# A nanobody against a DUF1330 domain protein from Microbulbifer

The target is a DUF1330 domain-containing protein from Microbulbifer, and the sequence shown may be a single domain of it. The site is a helical surface where hydrophobic side chains lie among charged ones. The binder is a nanobody of 118 residues. None of these nanobodies has been made or assayed; all structures and effects on binding are computed.

Target sequence: MIYLFMHAEVEDFNRWQEILTDFKPILNQMGATKTSIYQEIGSPNNITVIHEFPSKEKAEAFVNSSELHKARKKAGVIGAPRVWFTEKL

Starting nanobody: QVQLVESGGGLVQPGGSLRLSCVDSRSIVSKSSLNWYRQAPGKERELVAALLFPGITFYADSVKGRFTISRDNAKNTVYLQMRDLKPEDTAVYYCNLRNSRTGEDSPWGQGTQVTVSS

Numbering runs sequentially along each chain, not by an antibody scheme. One helical stretch of the target supplies Glu18, Ile19, Thr21, Asp22, Phe23, Lys24, Pro25, Ile26, Gln29 and Met30, and another supplies Glu67, Lys70, Ala71 and Lys74. Every replacement is in the binder, and each variant is built on and compared with the template, the best design up to that point.

## The centre of the site

The first variant is Ser33Asn/Leu52Asp/Ile56Leu. In the starting template, Ser33 of CDR1 touches target Asp22, while in CDR2 Leu52 lies against target Asp22, Phe23 and Ile26, and Ile56 against Lys70 and Lys74. The combination is predicted to be severely damaging, and no reliable binding mode emerges. A carboxylate beside target Asp22 and a hydrophobic patch is a plausible cause, but the three effects cannot be separated.

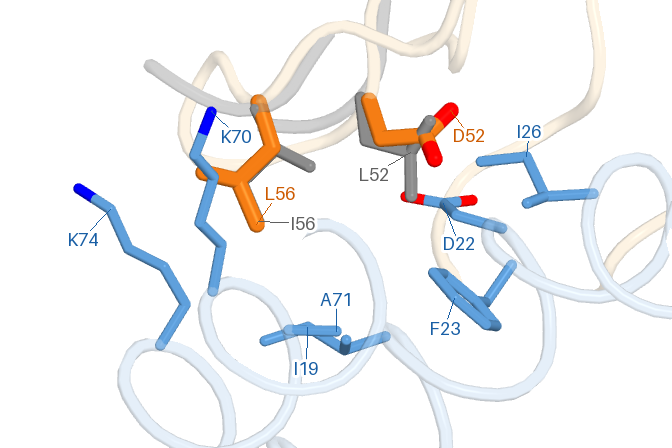
Leu52Asp and Ile56Leu, overlaid on the template's pose near Asp22, Phe23, Ile26, Lys70 and Lys74, with old side chains gray, new ones orange and target residues blue. Throughout, dashed lines are the polar contacts of just the one model drawn; the description keeps to bonds found in a majority of the models.

Leu52Ser changes only the leucine that meets target Asp22, Phe23 and Ile26. It too is predicted to be severely damaging, leaving the nanobody without a dependable placement. A small polar residue probably cannot cover the nonpolar surface that leucine buries.

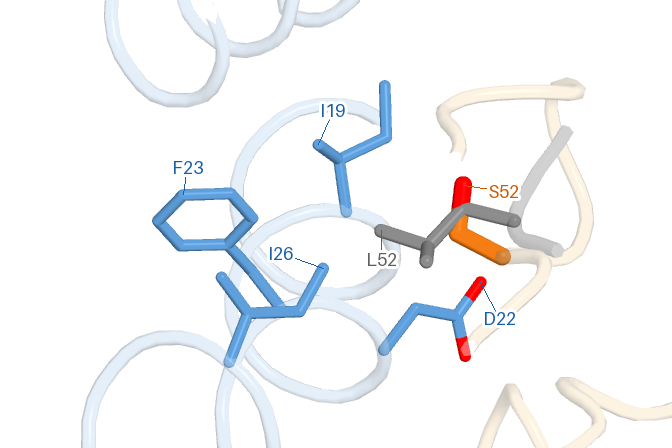
Leu52Ser beside target Ile19, Asp22, Phe23 and Ile26.

Ser33Asn/Ala50Leu/Gly103Ser alters the serine at target Asp22, a CDR2 alanine resting on target Ile26, and a CDR3 glycine that grazes target Thr21. The prediction is one of severe damage, again with no trustworthy pose. All three side chains grow, so crowding is possible, though none can be blamed individually.

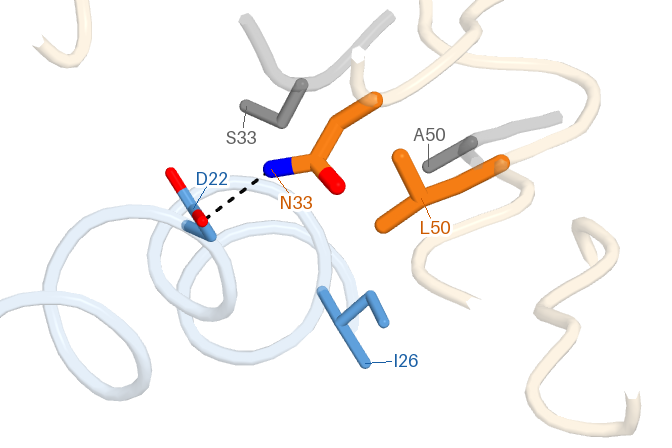
Ser33Asn and Ala50Leu with target Asp22 and Ile26.

## CDR3 and the acidic edge

Ser100His replaces a CDR3 hydroxyl that hydrogen-bonds to target Asp22. This is predicted to be damaging. Histidine only brushes target Glu18 and Asp22, and although the binder's Phe53 and Ile56 gain contacts elsewhere, the hydrogen bond from position 100 is gone. Serine's short reach seems better matched to this carboxylate.

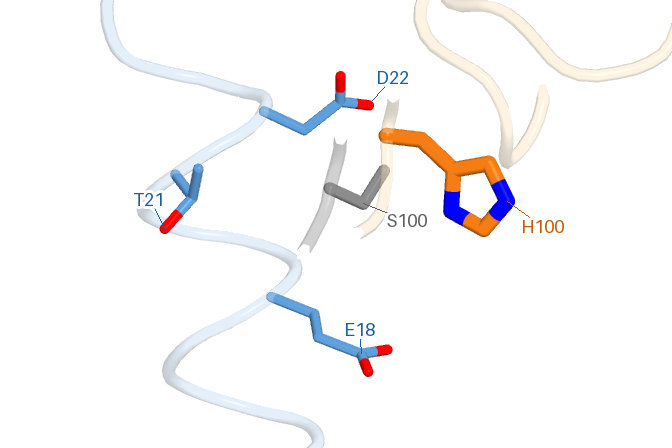
Ser100His near target Glu18, Thr21 and Asp22.

Arg98Asp reverses the charge of a CDR3 residue that leans on target Pro25. Severe damage is predicted, and the complex cannot be modelled with confidence. Aspartate is likely too short to preserve that contact, and it brings negative charge toward an already acidic helix.

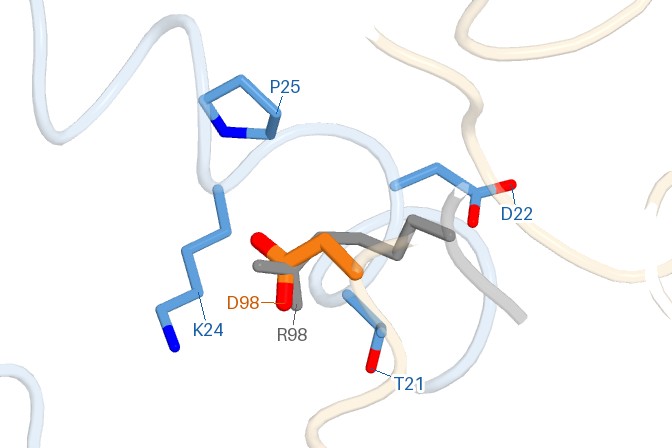
Arg98Asp with target Thr21, Asp22, Lys24 and Pro25.

## CDR2 and CDR1 around Ile19 and Asp22

Pro54Val acts on a CDR2 proline in marginal contact with target Lys74. The replacement is predicted to be advantageous, and this variant becomes the template. Valine nestles against target Ile19 and Lys74, the backbone of binder Phe53 hydrogen-bonds to target Asp22, and binder Ile56 reaches target Ala71. Added nonpolar contact and release from proline's ring constraint may both help the loop settle.

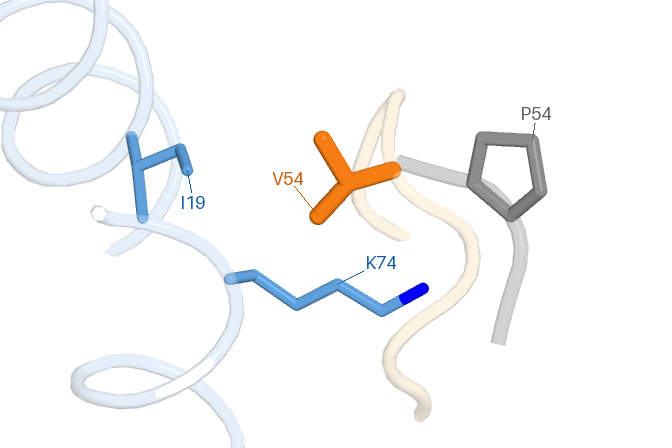
Pro54Val with target Ile19 and Lys74.

Leu52Val shortens the side chain lying on target Asp22, Phe23 and Ile26 while keeping it hydrophobic. The effect is predicted to be severely damaging. Valine retains only Asp22, and the backbone bond from binder Phe53 to that residue disappears, although Val54 gains one to target Lys74. Hydrophobicity alone appears insufficient without leucine's length and shape.

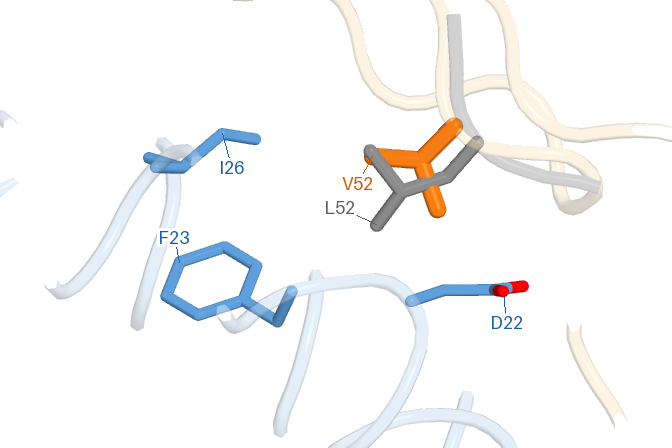
Leu52Val facing target Asp22, Phe23 and Ile26.

Ser33Gly removes a side chain that, in the current template, both touches and hydrogen-bonds to target Asp22. It is predicted to be advantageous and joins Val54 in the template. Glycine bonds to Asp22 through its backbone, binder Lys31 forms a salt bridge with target Glu18, and Phe53 gains contact with target Glu18 and Ile19, while Leu52 slips off target Ile26. Removing the side chain probably lets the loops approach the helix more closely.

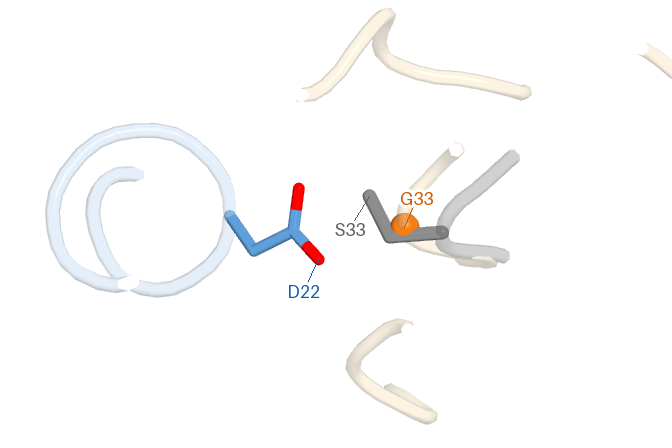
Ser33Gly next to target Asp22.

## Across the helical face

Ser32Tyr/Phe53Lys/Ile56Met changes three binder positions. Ser32 skims target Asp22; Phe53 covers target Glu18, Ile19 and Asp22, with its backbone bond to the last; Ile56 meets target Lys70, Ala71 and Lys74. The set is predicted to be tolerated, with no clear gain, and is not carried forward. Lys53 pairs with target Glu18, Met56 spreads to target Phe23 and Glu67, and Tyr32 finds no stable partner. These gains may be offset by losses, including the bonds made by binder Lys31 and Gly33.

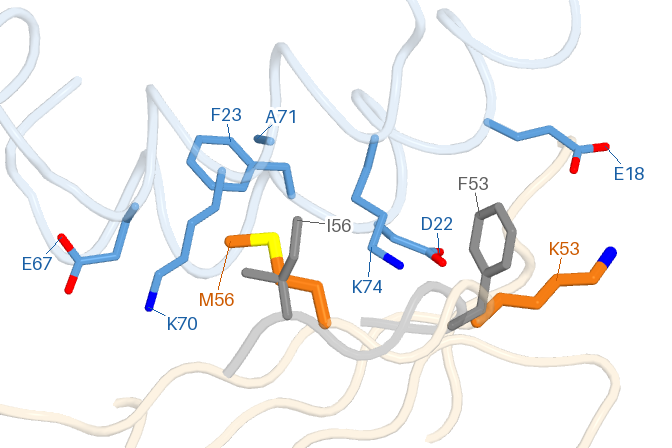
Ile56Met and Phe53Lys among target Glu18, Asp22, Phe23, Glu67, Lys70, Ala71 and Lys74.

Phe53Trp/Val54Asp/Thr57Asn replaces that same phenylalanine, the valine between target Ile19 and Lys74, and a threonine scarcely touching target Glu67. Together they are predicted to be severely damaging. In a shifted pose, Trp53 extends to target Phe23, Ala71 and Lys74, Asp54 forms a salt bridge with Lys74, and Asn57 has no lasting contact. Binder Lys31, Gly33 and Asn35 all lose interactions, so the new contacts may come at the expense of CDR1.

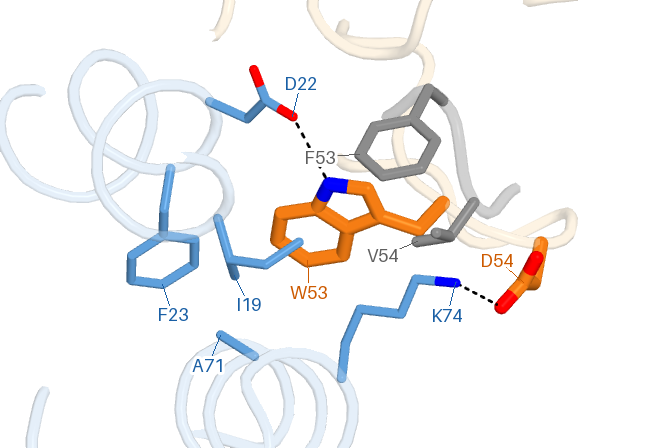
Phe53Trp and Val54Asp near target Ile19, Asp22, Phe23, Ala71 and Lys74, with the template overlaid on the variant's pose.

Gly103Asp puts a carboxylate where CDR3 only glances off target Thr21. The predicted result is severely damaging. Aspartate does contact Thr21 and forms a salt bridge with target Lys24, but binder Ser100 loses its hydrogen bond to target Asp22. The loop may need glycine's flexibility, and an exposed salt bridge may be poor compensation.

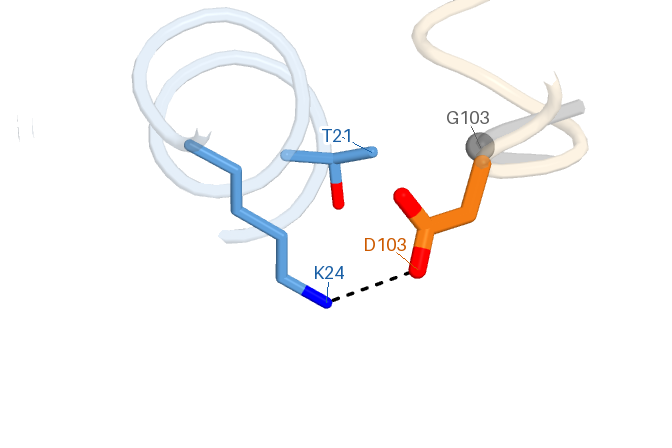
Gly103Asp beside target Thr21 and Lys24.

Leu52His introduces a polar ring where leucine now touches target Asp22 and Phe23. This replacement is predicted to be damaging, though not severely. Histidine keeps both contacts and hydrogen-bonds to the backbone of target Ile19, but the Ser100 bond to target Asp22 and the Ile56 contact with target Lys74 are lost. The ring seems to fill the space better than serine or valine while disturbing the surrounding fit.

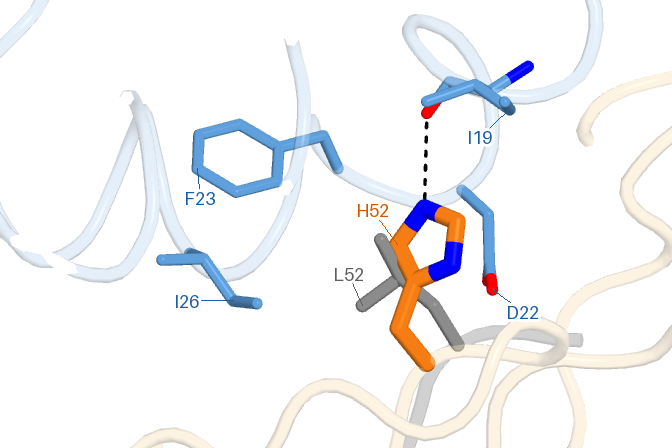
Leu52His with target Ile19, Asp22, Phe23 and Ile26.

## The two flanks of CDR2

Phe58Tyr adds a hydroxyl to the ring that spans target Ile26, Gln29, Met30 and Glu67. It is predicted to be tolerated, and the template stays as it is. Tyrosine keeps the same partners, suggesting that the ring does the work, although binder Phe53 loses its packing on the other flank.

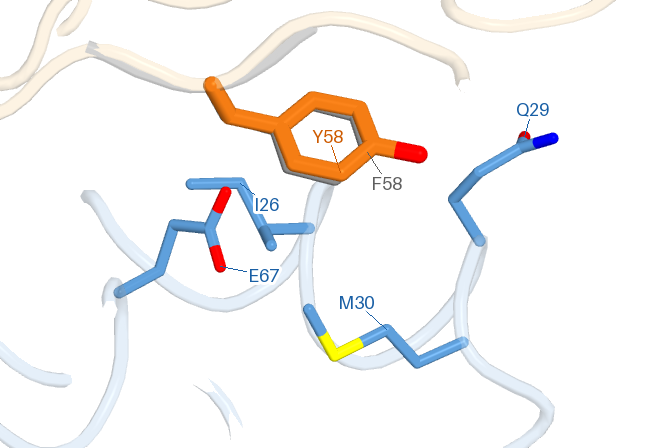
Phe58Tyr against target Ile26, Gln29, Met30 and Glu67.

Ile56Val trims a methyl group from the residue meeting target Lys70, Ala71 and Lys74. The prediction is essentially neutral, so the template is unchanged. Valine touches only Lys70, which implies that the other contacts contribute little.

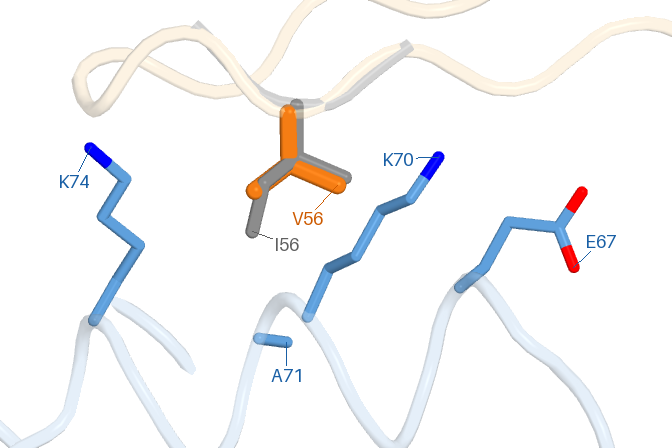
Ile56Val near target Glu67, Lys70, Ala71 and Lys74.

Phe53Trp, now alone, enlarges the ring lying over target Glu18, Ile19 and Asp22. It is predicted to be tolerated, without earning a place in the template. The ring contacts vanish while the backbone bond to Asp22 persists, so the main chain may matter more than aromatic packing. Tryptophan by itself therefore does not explain the result of Phe53Trp/Val54Asp/Thr57Asn.

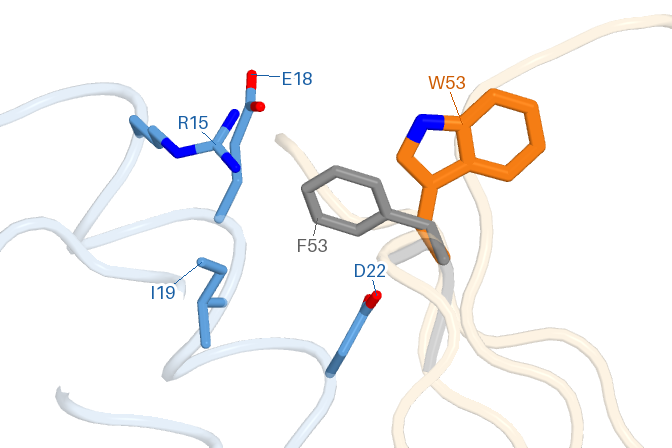
Phe53Trp with target Arg15, Glu18, Ile19 and Asp22.

Phe53Lys/Ile56Val/Phe58Tyr changes both flanks at once: the ring by target Glu18, the isoleucine by target Lys70 and the ring over target Ile26 and Met30. This variant is predicted to be advantageous, and all three replacements enter the template. Lys53 keeps the backbone bond to target Asp22 and takes over the salt bridge to target Glu18 from binder Lys31. Val56 and Tyr58 make the contacts they made singly. Their individual neutrality makes the lysine an attractive explanation, but it is never examined alone, and the gain may require the combination.

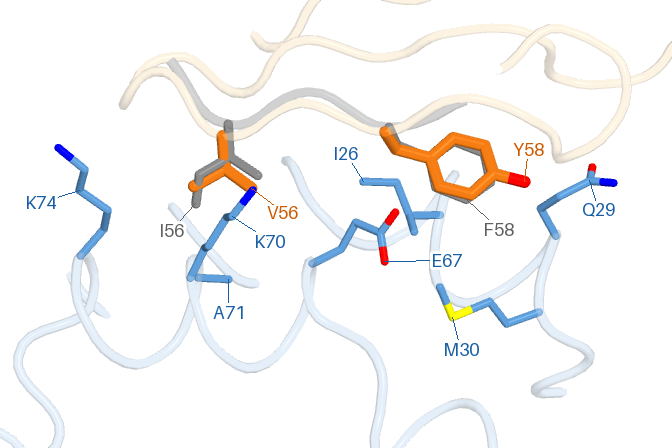
Phe58Tyr and Ile56Val with target Ile26, Gln29, Met30, Glu67, Lys70, Ala71 and Lys74.

## Contacts along the helices

Lys53Pro replaces the residue that pairs with target Glu18 and bonds through its backbone to target Asp22. It is predicted to be damaging. Proline merely rests against Asp22, and binder Gly33 also loses its bond there. With neither a charge nor a backbone NH, proline lacks the chemistry that the lysine appears to use.

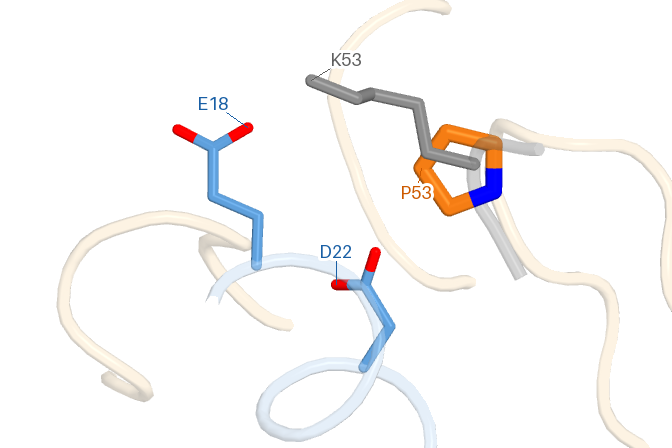
Lys53Pro beside target Glu18 and Asp22.

Ser100Glu exchanges the serine that touches target Glu18 and hydrogen-bonds to target Asp22. A damaging effect is predicted. Glutamate contacts both acids without preserving the hydrogen bond, and binder Lys53 loses its salt bridge. Repulsion from nearby Glu18 probably adds to the loss of the small hydroxyl donor.

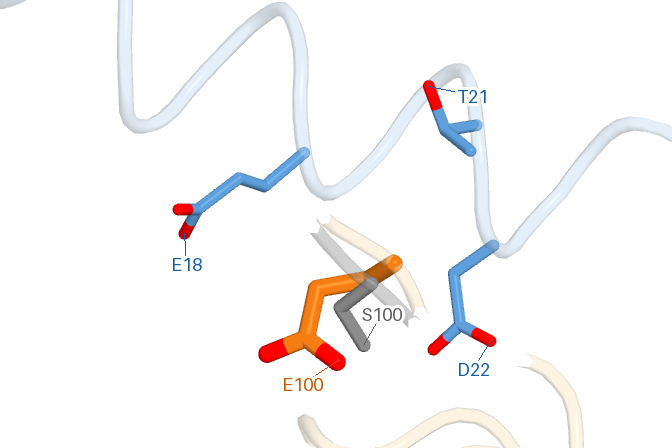
Ser100Glu near target Glu18, Thr21 and Asp22.

Ser32Gly/Val56Trp/Tyr58Thr alters a serine at the fringe of target Asp22, the valine on target Lys70, and the ring across target Ile26, Gln29, Met30 and Glu67. The variant is predicted to be severely damaging and yields no credible pose. Loss of the broad aromatic contact and crowding by tryptophan are both plausible, but neither is isolated.

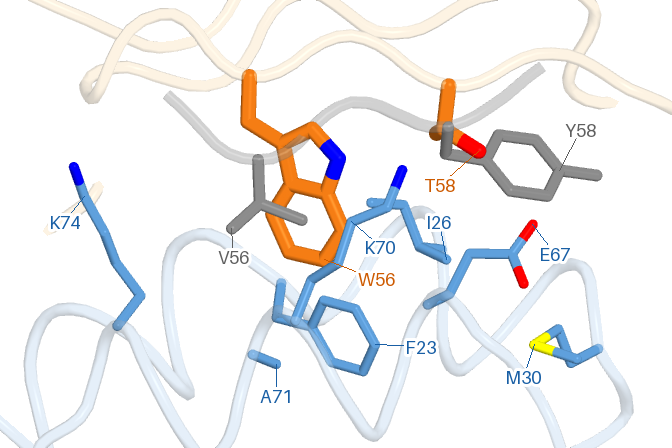
Val56Trp and Tyr58Thr among target Phe23, Ile26, Met30, Glu67, Lys70, Ala71 and Lys74.

## What the site asks of a binder

The best design overall carries Ser33Gly/Phe53Lys/Pro54Val/Ile56Val/Phe58Tyr. It is predicted to be a large improvement on the starting nanobody, and its interface is modelled with confidence.

Final nanobody: QVQLVESGGGLVQPGGSLRLSCVDSRSIVSKSGLNWYRQAPGKERELVAALLKVGVTYYADSVKGRFTISRDNAKNTVYLQMRDLKPEDTAVYYCNLRNSRTGEDSPWGQGTQVTVSS

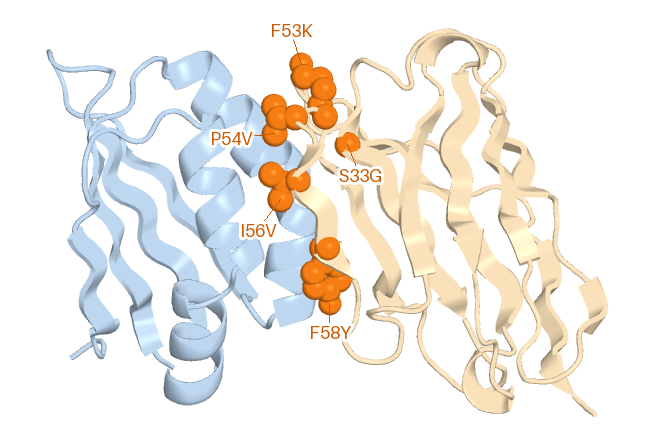
The final complex, with the target pale blue, the binder pale orange and side chains that differ from the start as orange spheres.

The predictions favor a binder that surrounds target Asp22 with hydrogen bonds, from the backbone at positions 33 and 53 and from the hydroxyl of Ser100. Glycine is preferred at 33, and lysine at 53, in the company of Val56 and Tyr58, complements target Glu18. Leucine outperforms every alternative tried at 52, although its modest contacts in the final model do not fully explain why.

Around this polar centre, the predictions favor nonpolar cover: valine at 54 for target Ile19 and Lys74, phenylalanine or tyrosine at 58 over target Ile26 and Met30, and isoleucine or valine at 56. Binder Asn35, Ala50, Arg98 and framework Leu47 complete the contact along the target helix from Thr21 to Gln29.

They disfavor acidic residues at CDR3 positions 98, 100 and 103, a bulkier side chain at 100, a smaller or polar one at 52, and proline at 53 or 54. They also weigh against peripheral salt bridges gained at the cost of the hydrogen bonds to target Asp22.